Scientist: The target is an excisionase family DNA binding domain-containing protein: MTDDLLTAGEVAARLRATPRFVRRLVAERRIAYVKVGRLVRFEPAAVAAYIEANRVVPTSRAKLRRQFGVVA

The starting antibody Fv, numbered sequentially along each chain, is: VH: QVQLQQSGPRLVRPSQTLSLTCAISGDSINEKEDALSWIRQSPSRGLEWLGRTSSYSRRKNEYAVSVKSRITVNPDTSRNQFTLQLNSVTPEDTALYYCARRTIDDSGTRRYYWGQGTLVTVSS VL: QSALTQPASVSGSPGQSITISCTGTSSDIGKHDYVTWYQQHPDKAPKVLLYYVDLRASGVSSRFSGSKSGNTASLTISGLQAEDQADYHCSSVASNNQRVFGGGTKLTVL

Predicted complex (target, then binder):
């Protein structure tokens, strides 16, 4: 799949962010990337993995009950 | 402006080799960014990917299973073109053949270019 | 390689929105986001509209949008215009890096 790699701009568009933000993720090693010579490119799977690793699940009523010791 | 210009025979006899050339003008083949492909189209099969090559050290040549034993796609950076060779053709290879280029330009924009098509008839 | 399934035809009136589906399998569309949409006017080469499910190619109107759910990708065209009347194709990547196309959908603008 390497020939279908994404640019930082394309990753930014998927994330609804800026290319600068994506370049920061690369610099901080928070997203997997591929070097093609001096170019930085991204597999679609790496983008999906970044999104999944940063997914925040809303607090549920059951979780609040465990946290505060309340049982219905 | 970038253009892909196709050339090659329009009639080929069964069992012969079909050879098509796609010349790129207005830009040079980019060994790092380019994917150079051949696709064909017929009323009975619709669009059918045949194969592609690129300059990446891995997966340079990928071919459709249906033609893998008969096909070669070759880049020629010195002539700024790429070719399709399809051996041992049959009437089922009759189709409109397209070349296509996907690149990323100097501004980082992904660009797609298609030739205008070459209708190839395989007939005795 | 399994072909991707598209409806043979769809129609809509100017100003309406329409959706064209492209259904594959868990080995292609269901596995990853390699989905490309093409527009093809009569006697012309295909033109890439969207790639990677929902990214618009340069110069493509924001009236064209894409999505994917399970094994089905969708192209939505909002604000239909007469020039949108064309054939629409989808493609994806199946097992062993095999690029596969749908059968195409003829869009008629009434």
């Amino acid at each position: 799949m390497t020939d279908d790699l994404l640019t930082a701009g394309e990753v930014a568009a998927r994330l609804r962010a800026t290319p600068r933000f994506v370049r920061r993720l690369v610099a901080e090693r928070r997203i997997a990337y591929v070097k093609v010579g001096r170019l930085v490119r991204f597999e679609p799977a790496a983008v999906a993995a970044y999104i999944e690793a940063n997914r925040v699940v809303p607090t549920s009523r059951a979780k609040l009950r465990r946290q505060f010791g309340v049982v219905a | 402006q970038v253009q892909l210009q196709q050339s090659g025979p329009r009639l080929v006899r069964p069992s012969q080799t079909l050879s098509l050339t796609c010349a790129i003008s207005g830009d040079s083949i980019n060994e790092k960014e380019d994917a150079l492909s051949w696709i064909r189209q017929s009323p009975s099969r619709g669009l059918e990917w045949l194969g592609r090559t690129s300059s990446y050290s891995r997966r340079k040549n990928e071919y459709a299973v249906s033609v893998k034993s008969r096909i070669t796609v070759n880049p020629d950076t010195s002539r700024n073109q790429f070719t399709l060779q399809l051996n041992s053709v049959t009437p089922e290879d009759t189709a409109l053949y397209y070349c296509a280029r996907r690149t990323i330009d100097d501004s980082g924009t992904r660009r797609y270019y298609w030739g205008q098509g070459t209708l190839v008839t395989v007939s005795s | 390689q399994s072909a991707l399934t598209q409806p043979a035809s769809v129609s809509g009136s100017p100003g309406q929105s329409i959706t064209i589906s492209c259904t594959g399998t868990s080995s292609d569309i269901g596995k990853h986001d390699y989905v490309t949409w093409y527009q093809q006017h009569p006697d012309k080469a295909p033109k890439v509209l969207l790639y990677y499910v929902d990214l618009r190619a340069s110069g493509v109107s924001s009236r064209f949008s894409g999505s994917k759910s399970g094994n089905t990708a969708s192209l939505t065209i909002s604000g239909l215009q007469a020039e949108d009347q064309a054939d629409y194709h989808c493609s994806s990547v199946a097992s062993n890096n095999q690029r596969v196309f749908g059968g195409g959908t003829k869009l008629t603008v009434l």

Colleague: Every structure and change in binding here is predicted, not measured.

Scientist: With H: and L: marking the binder's heavy and light chains, and target residues unprefixed, is the H:R110L plus L:Y51N variant worth synthesizing for tighter binding?

Colleague: No, it is predicted to bind far worse. In the starting design, H:R110 forms a salt bridge with E10 and a hydrogen bond to the L5 backbone, while L:Y51 rests against E10 and hydrogen bonds to it. Leucine has no charge and asparagine has less reach, so the hold on E10 probably suffers, but the new complex is too uncertain to interpret.

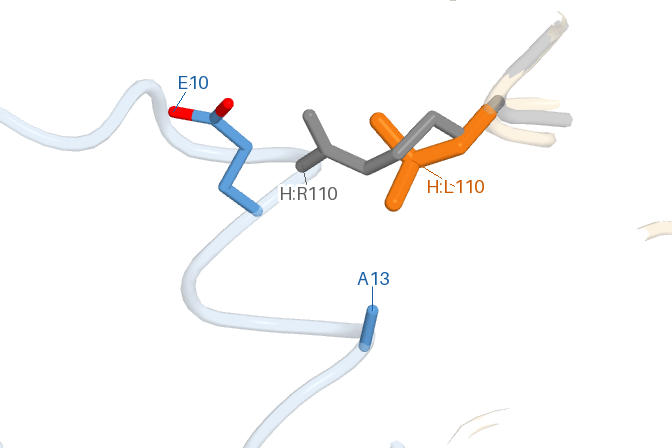
H:R110L near E10 and A13, with the old binder overlaid on the new pose, the old side chain gray, the new one orange and target residues blue. In every panel, a dashed line is a polar contact in that particular model; the text follows the consensus of the predictions, so the two can differ.

Scientist: Where does the H:K32E plus H:L36W variant land relative to the running best?

Colleague: On par in the predictions, so the starting design stays. In CDR-H1, H:K32 grazes V36 and G37, whereas the glutamate grazes L39. Neither residue at H:36 steadily contacts the target. H:E33 also loses its packing against L39, apparently at little cost.

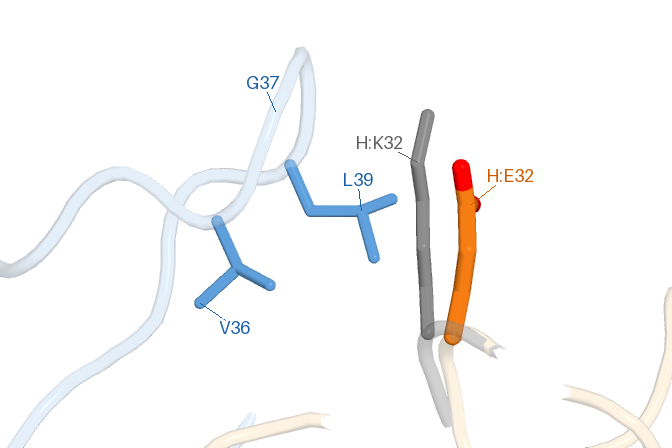
H:K32E beside V36, G37 and L39.

Scientist: Would the H:E33R plus L:L55I variant bind weaker than the running best, or stronger?

Colleague: Far weaker, by prediction. H:E33 pairs with R41 and leans on L39, and L:L55 sits against E10. The variant cannot be placed reliably on the target. Repulsion between the new arginine and R41 is a plausible cause, though the isoleucine may contribute.

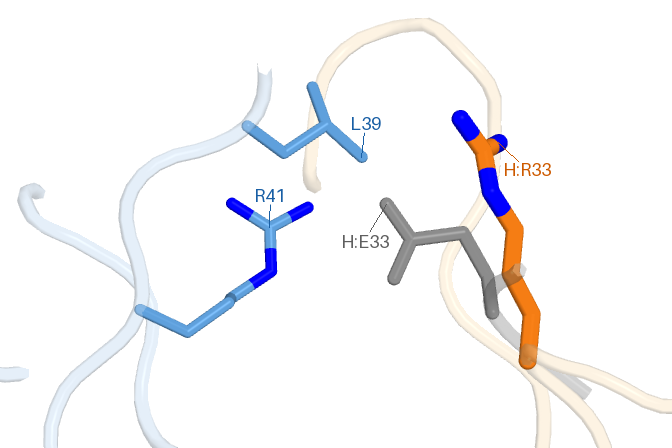
H:E33R with L39 and R41.

Scientist: I'd welcome your opinion on whether L:Y51F with L:L55F pushes affinity up or down.

Colleague: Down, as modelled. L:F51 still lies against E10 but lacks the hydroxyl that bonded to it. L:F55 adds L6 and R14 to the leucine's E10 contact, while H:E33 comes away from L39. I infer that the extra nonpolar contact doesn't repay the lost hydrogen bond.

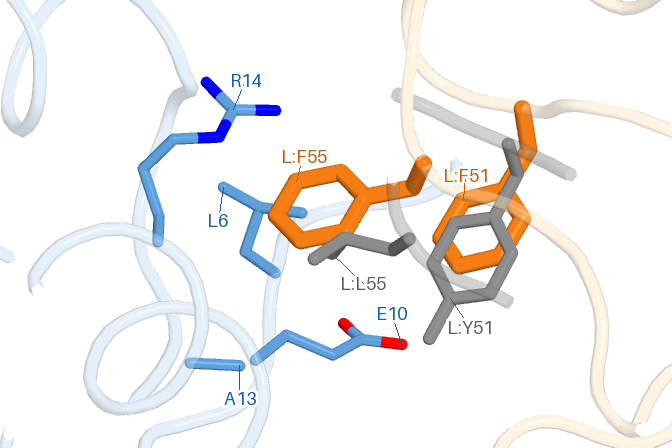
L:Y51F and L:L55F with L6, E10, A13 and R14.

Scientist: Is H:R110Y with L:Y34K worth making for tighter binding?

Colleague: No, its computed binding is far worse, and no trustworthy arrangement emerges. Tyrosine cannot replace the salt bridge from H:R110 to E10, and lysine removes the CDR-L1 ring that covers M1, D4 and P44. Either loss could be responsible.

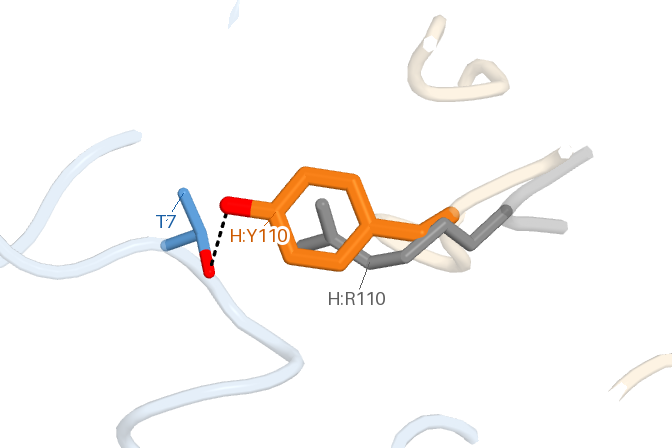
H:R110Y near T7, with the old binder overlaid on the new pose.

Scientist: Where does H:E31K with H:G108D land?

Colleague: Above the running best in predicted binding, so both swaps carry forward. In CDR-H3, H:G108 only brushes T7, but the aspartate forms a salt bridge with R41, giving it an acidic partner besides H:E33. H:31 has no lasting contact either way, and H:E33 loses its L39 packing. The new bridge is the likelier explanation, but neither swap is tested alone.

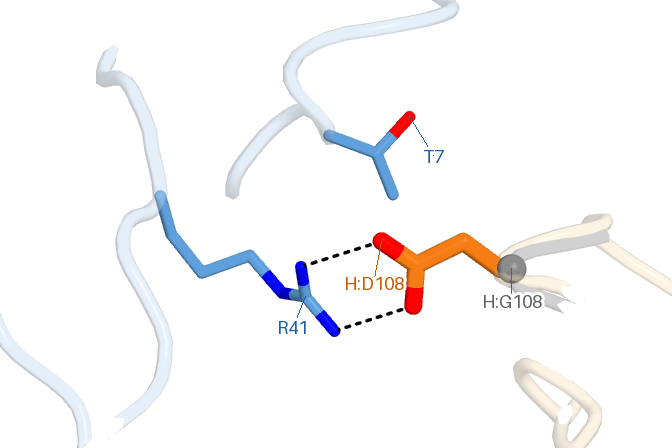
H:G108D with T7 and R41.

Scientist: Would L:Y34W bind weaker or stronger?

Colleague: Stronger, the prediction says, and it becomes the running best. The tyrosine lies against D4 and P44; tryptophan keeps both and reaches T2 and L6. Its larger ring probably covers the nonpolar surface of L6 and P44 more fully. Elsewhere, H:Y56 gains contact with D4, and L:N97 hydrogen bonds to the M1 backbone.

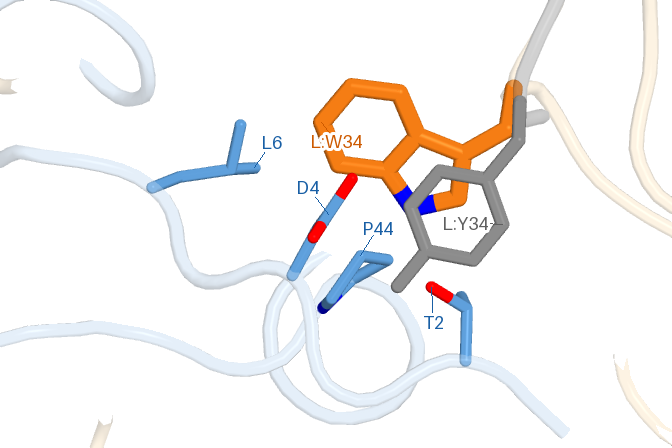
L:Y34W with T2, D4, L6 and P44.

Scientist: Does L:D33N with L:W34Y push affinity up or down?

Colleague: Predicted affinity goes down. The salt bridge from L:D33 to R14 dwindles to a glancing contact with neutral asparagine. Tyrosine at L:34 keeps T2 and P44 but gives up D4 and L6. Both changes plausibly cost something.

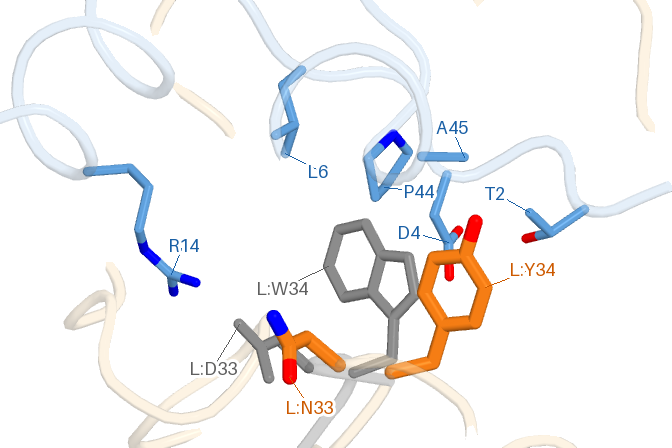
L:D33N and L:W34Y with T2, D4, L6, R14 and P44.

Scientist: Is H:K32M worth synthesizing?

Colleague: Probably not; modelled binding looks unchanged. The lysine now rests on V36, and methionine touches both V36 and G37, while the bond from L:N97 to M1 disappears. Either long side chain seems able to lie against this valine, so the lysine stays.

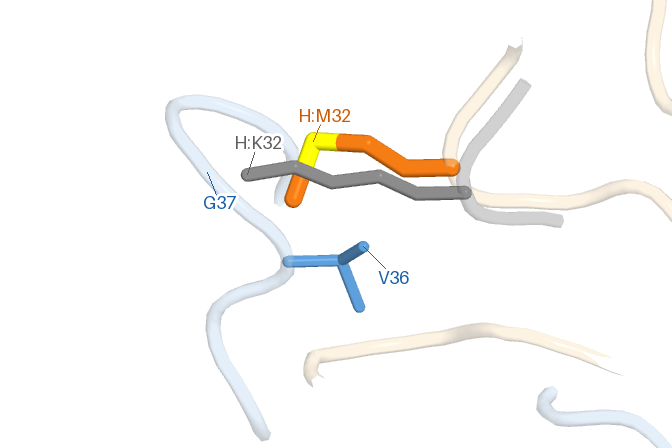
H:K32M beside V36 and G37.

Scientist: Where does L:H32Y with L:V93A fall relative to the running best?

Colleague: Above it, as computed, and both swaps are kept. Neither histidine nor tyrosine at L:32 holds a steady contact. In CDR-L3, L:V93 has none either, and alanine merely skims T2. The contacts don't explain this gain.

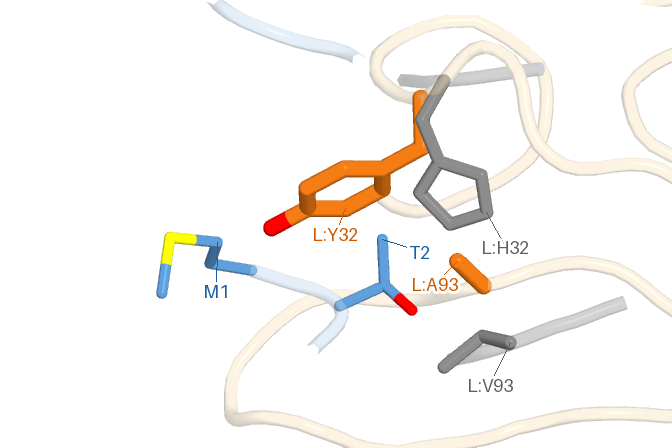
L:H32Y and L:V93A near M1 and T2.

Scientist: Would H:E33D with L:W34Y bind weaker or stronger?

Colleague: It is expected to bind much more weakly. The shorter acid at H:33 still bridges to R41. Tyrosine keeps D4 and P44 but trades L6 for M1, and H:Y56 loses L5. Both returns to tyrosine thus forfeit L6, which suggests that contact matters, although the aspartate may share the blame.

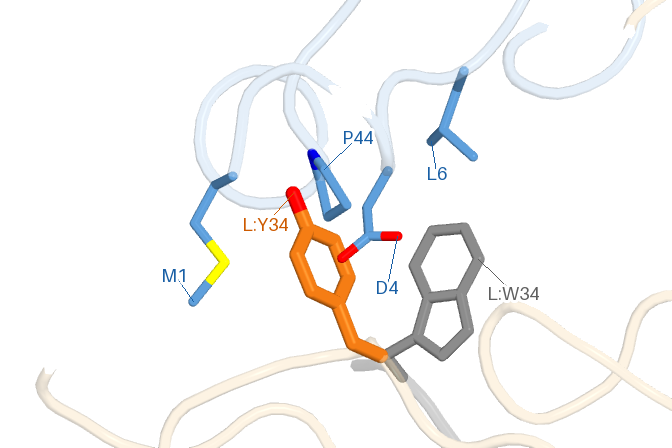
L:W34Y with M1, D4, L6 and P44.

Scientist: Which way do you think H:R52Y with H:S54R moves affinity?

Colleague: Neither way, going by the prediction, so they aren't kept. In CDR-H2, H:R52 forms salt bridges with D3 and D4; tyrosine instead rests against D3 and hydrogen bonds to it. H:S54 has no stable contact, but arginine there bridges to D3, and L:Y32 also picks up M1. The positive charge seems able to serve this acidic patch from either position.

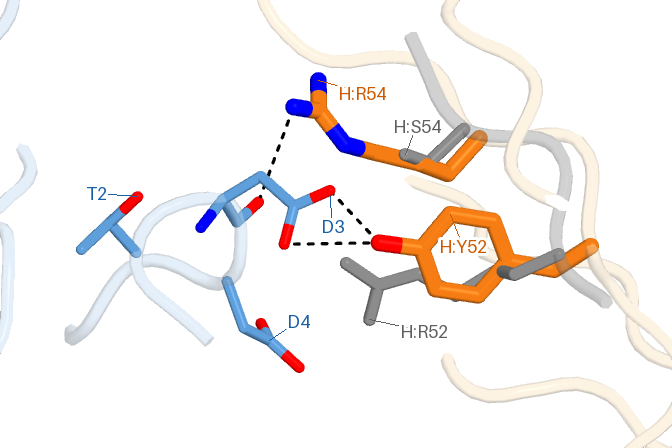
H:R52Y and H:S54R with T2, D3 and D4.

Scientist: For tighter binding, should I make H:Y56H with H:R110Y?

Colleague: No, predicted binding is far worse. H:Y56 lies against L5 and V36, which may suit a smaller, more polar histidine less well, and H:110 again loses the charge that pairs with E10. As with the other variants lacking that arginine, no dependable pose results. That points to H:R110, though it never changes alone.

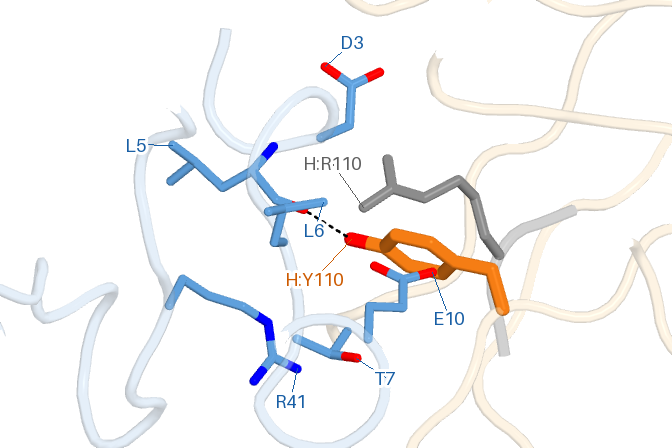
H:R110Y with D3, L5, L6, T7, E10 and R41.

Scientist: Where does H:K60Y with L:A93L land?

Colleague: Below the running best, by prediction. At H:60, a faint contact with M1 becomes one with T2; at L:93, a faint contact with T2 becomes one with D4. Leucine may be too bulky there, but such light contacts don't establish a cause.

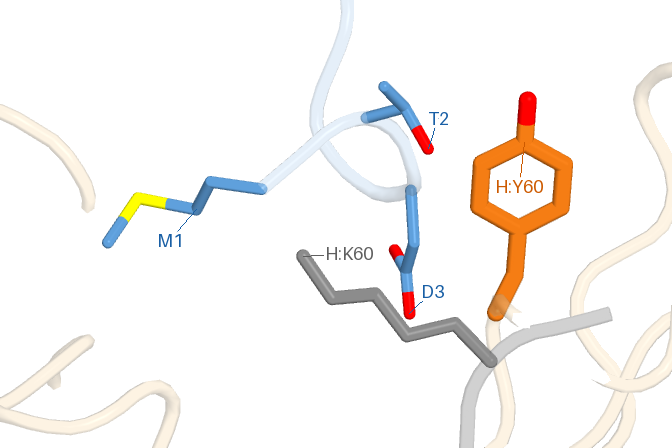
H:K60Y near M1, T2 and D3.

Scientist: Would L:W34R bind weaker or stronger?

Colleague: Far weaker, as modelled. Arginine gains a salt bridge to D4 but abandons the tryptophan's contacts with L6 and P44. The binder shifts, bringing L:Y52 against D4 and the L5 backbone, while H:R52 loses its bridge to D4, L:D33 its bridge to R14, and H:Y56 its contact with L5. Despite the nearby acid, this spot appears to need a broad ring more than a charge.

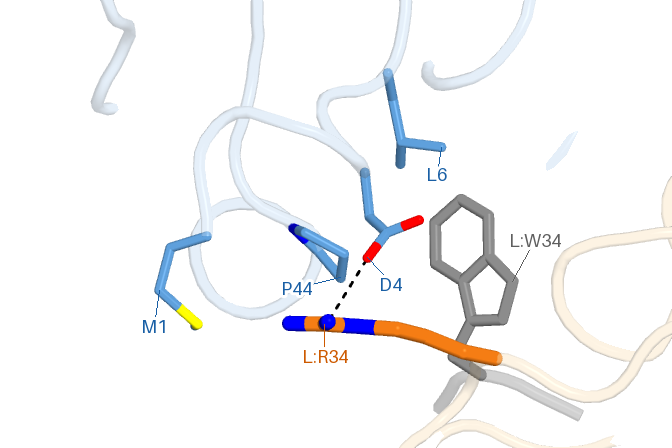
L:W34R with M1, D4, L6 and P44.

Scientist: Does H:K60N push affinity up or down?

Colleague: Neither direction, in the predictions, so it isn't adopted. Lysine only grazes M1 and asparagine makes no persistent contact, so there is probably little to lose.

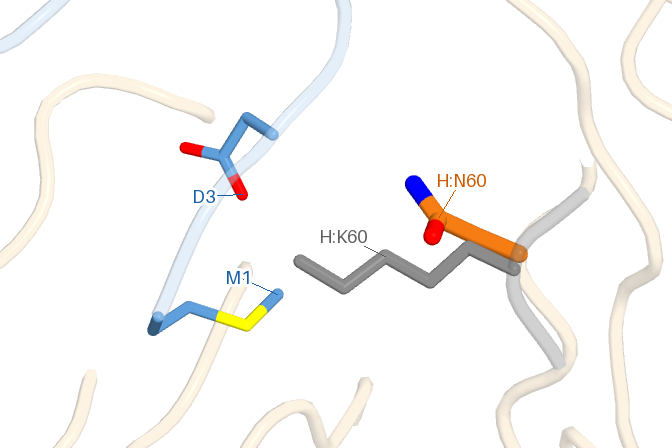
H:K60N near M1 and D3.

Scientist: Which design is best overall?

Colleague: The one carrying H:E31K, H:G108D, L:H32Y, L:Y34W and L:V93A. It has a confidently modelled interface and is predicted to bind far better than the start: VH: QVQLQQSGPRLVRPSQTLSLTCAISGDSINKKEDALSWIRQSPSRGLEWLGRTSSYSRRKNEYAVSVKSRITVNPDTSRNQFTLQLNSVTPEDTALYYCARRTIDDSDTRRYYWGQGTLVTVSS VL: QSALTQPASVSGSPGQSITISCTGTSSDIGKYDWVTWYQQHPDKAPKVLLYYVDLRASGVSSRFSGSKSGNTASLTISGLQAEDQADYHCSSAASNNQRVFGGGTKLTVL

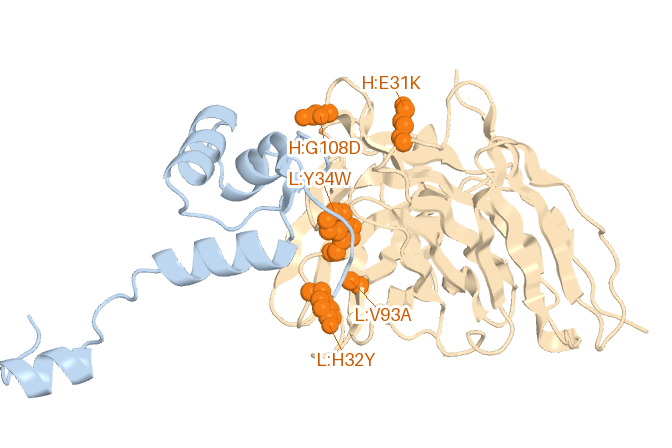
The final complex, with the target pale blue, the binder pale orange and side chains that differ from the start as orange spheres.

Scientist: What does this target want from a binder?

Colleague: The predictions favor complementary charges around aromatic packing. That means H:R110 and the L:Y51 hydroxyl at E10, arginines H:R52 and H:R102 at the D3 and D4 patch, acids H:E33 and H:D108 at R41, and L:D33 at R14. Tryptophan at L:34 has the most direct support, covering L6 and P44 alongside L:Y52, while H:Y56 covers L5 and V36.

They disfavor tyrosine or a basic residue in place of L:W34. On the evidence of paired swaps, they also argue against replacing H:R110 or L:Y51, reversing the charge of H:E33, neutralizing L:D33 or enlarging L:A93. An added salt bridge is not expected to help if it costs the packing against L6 and P44.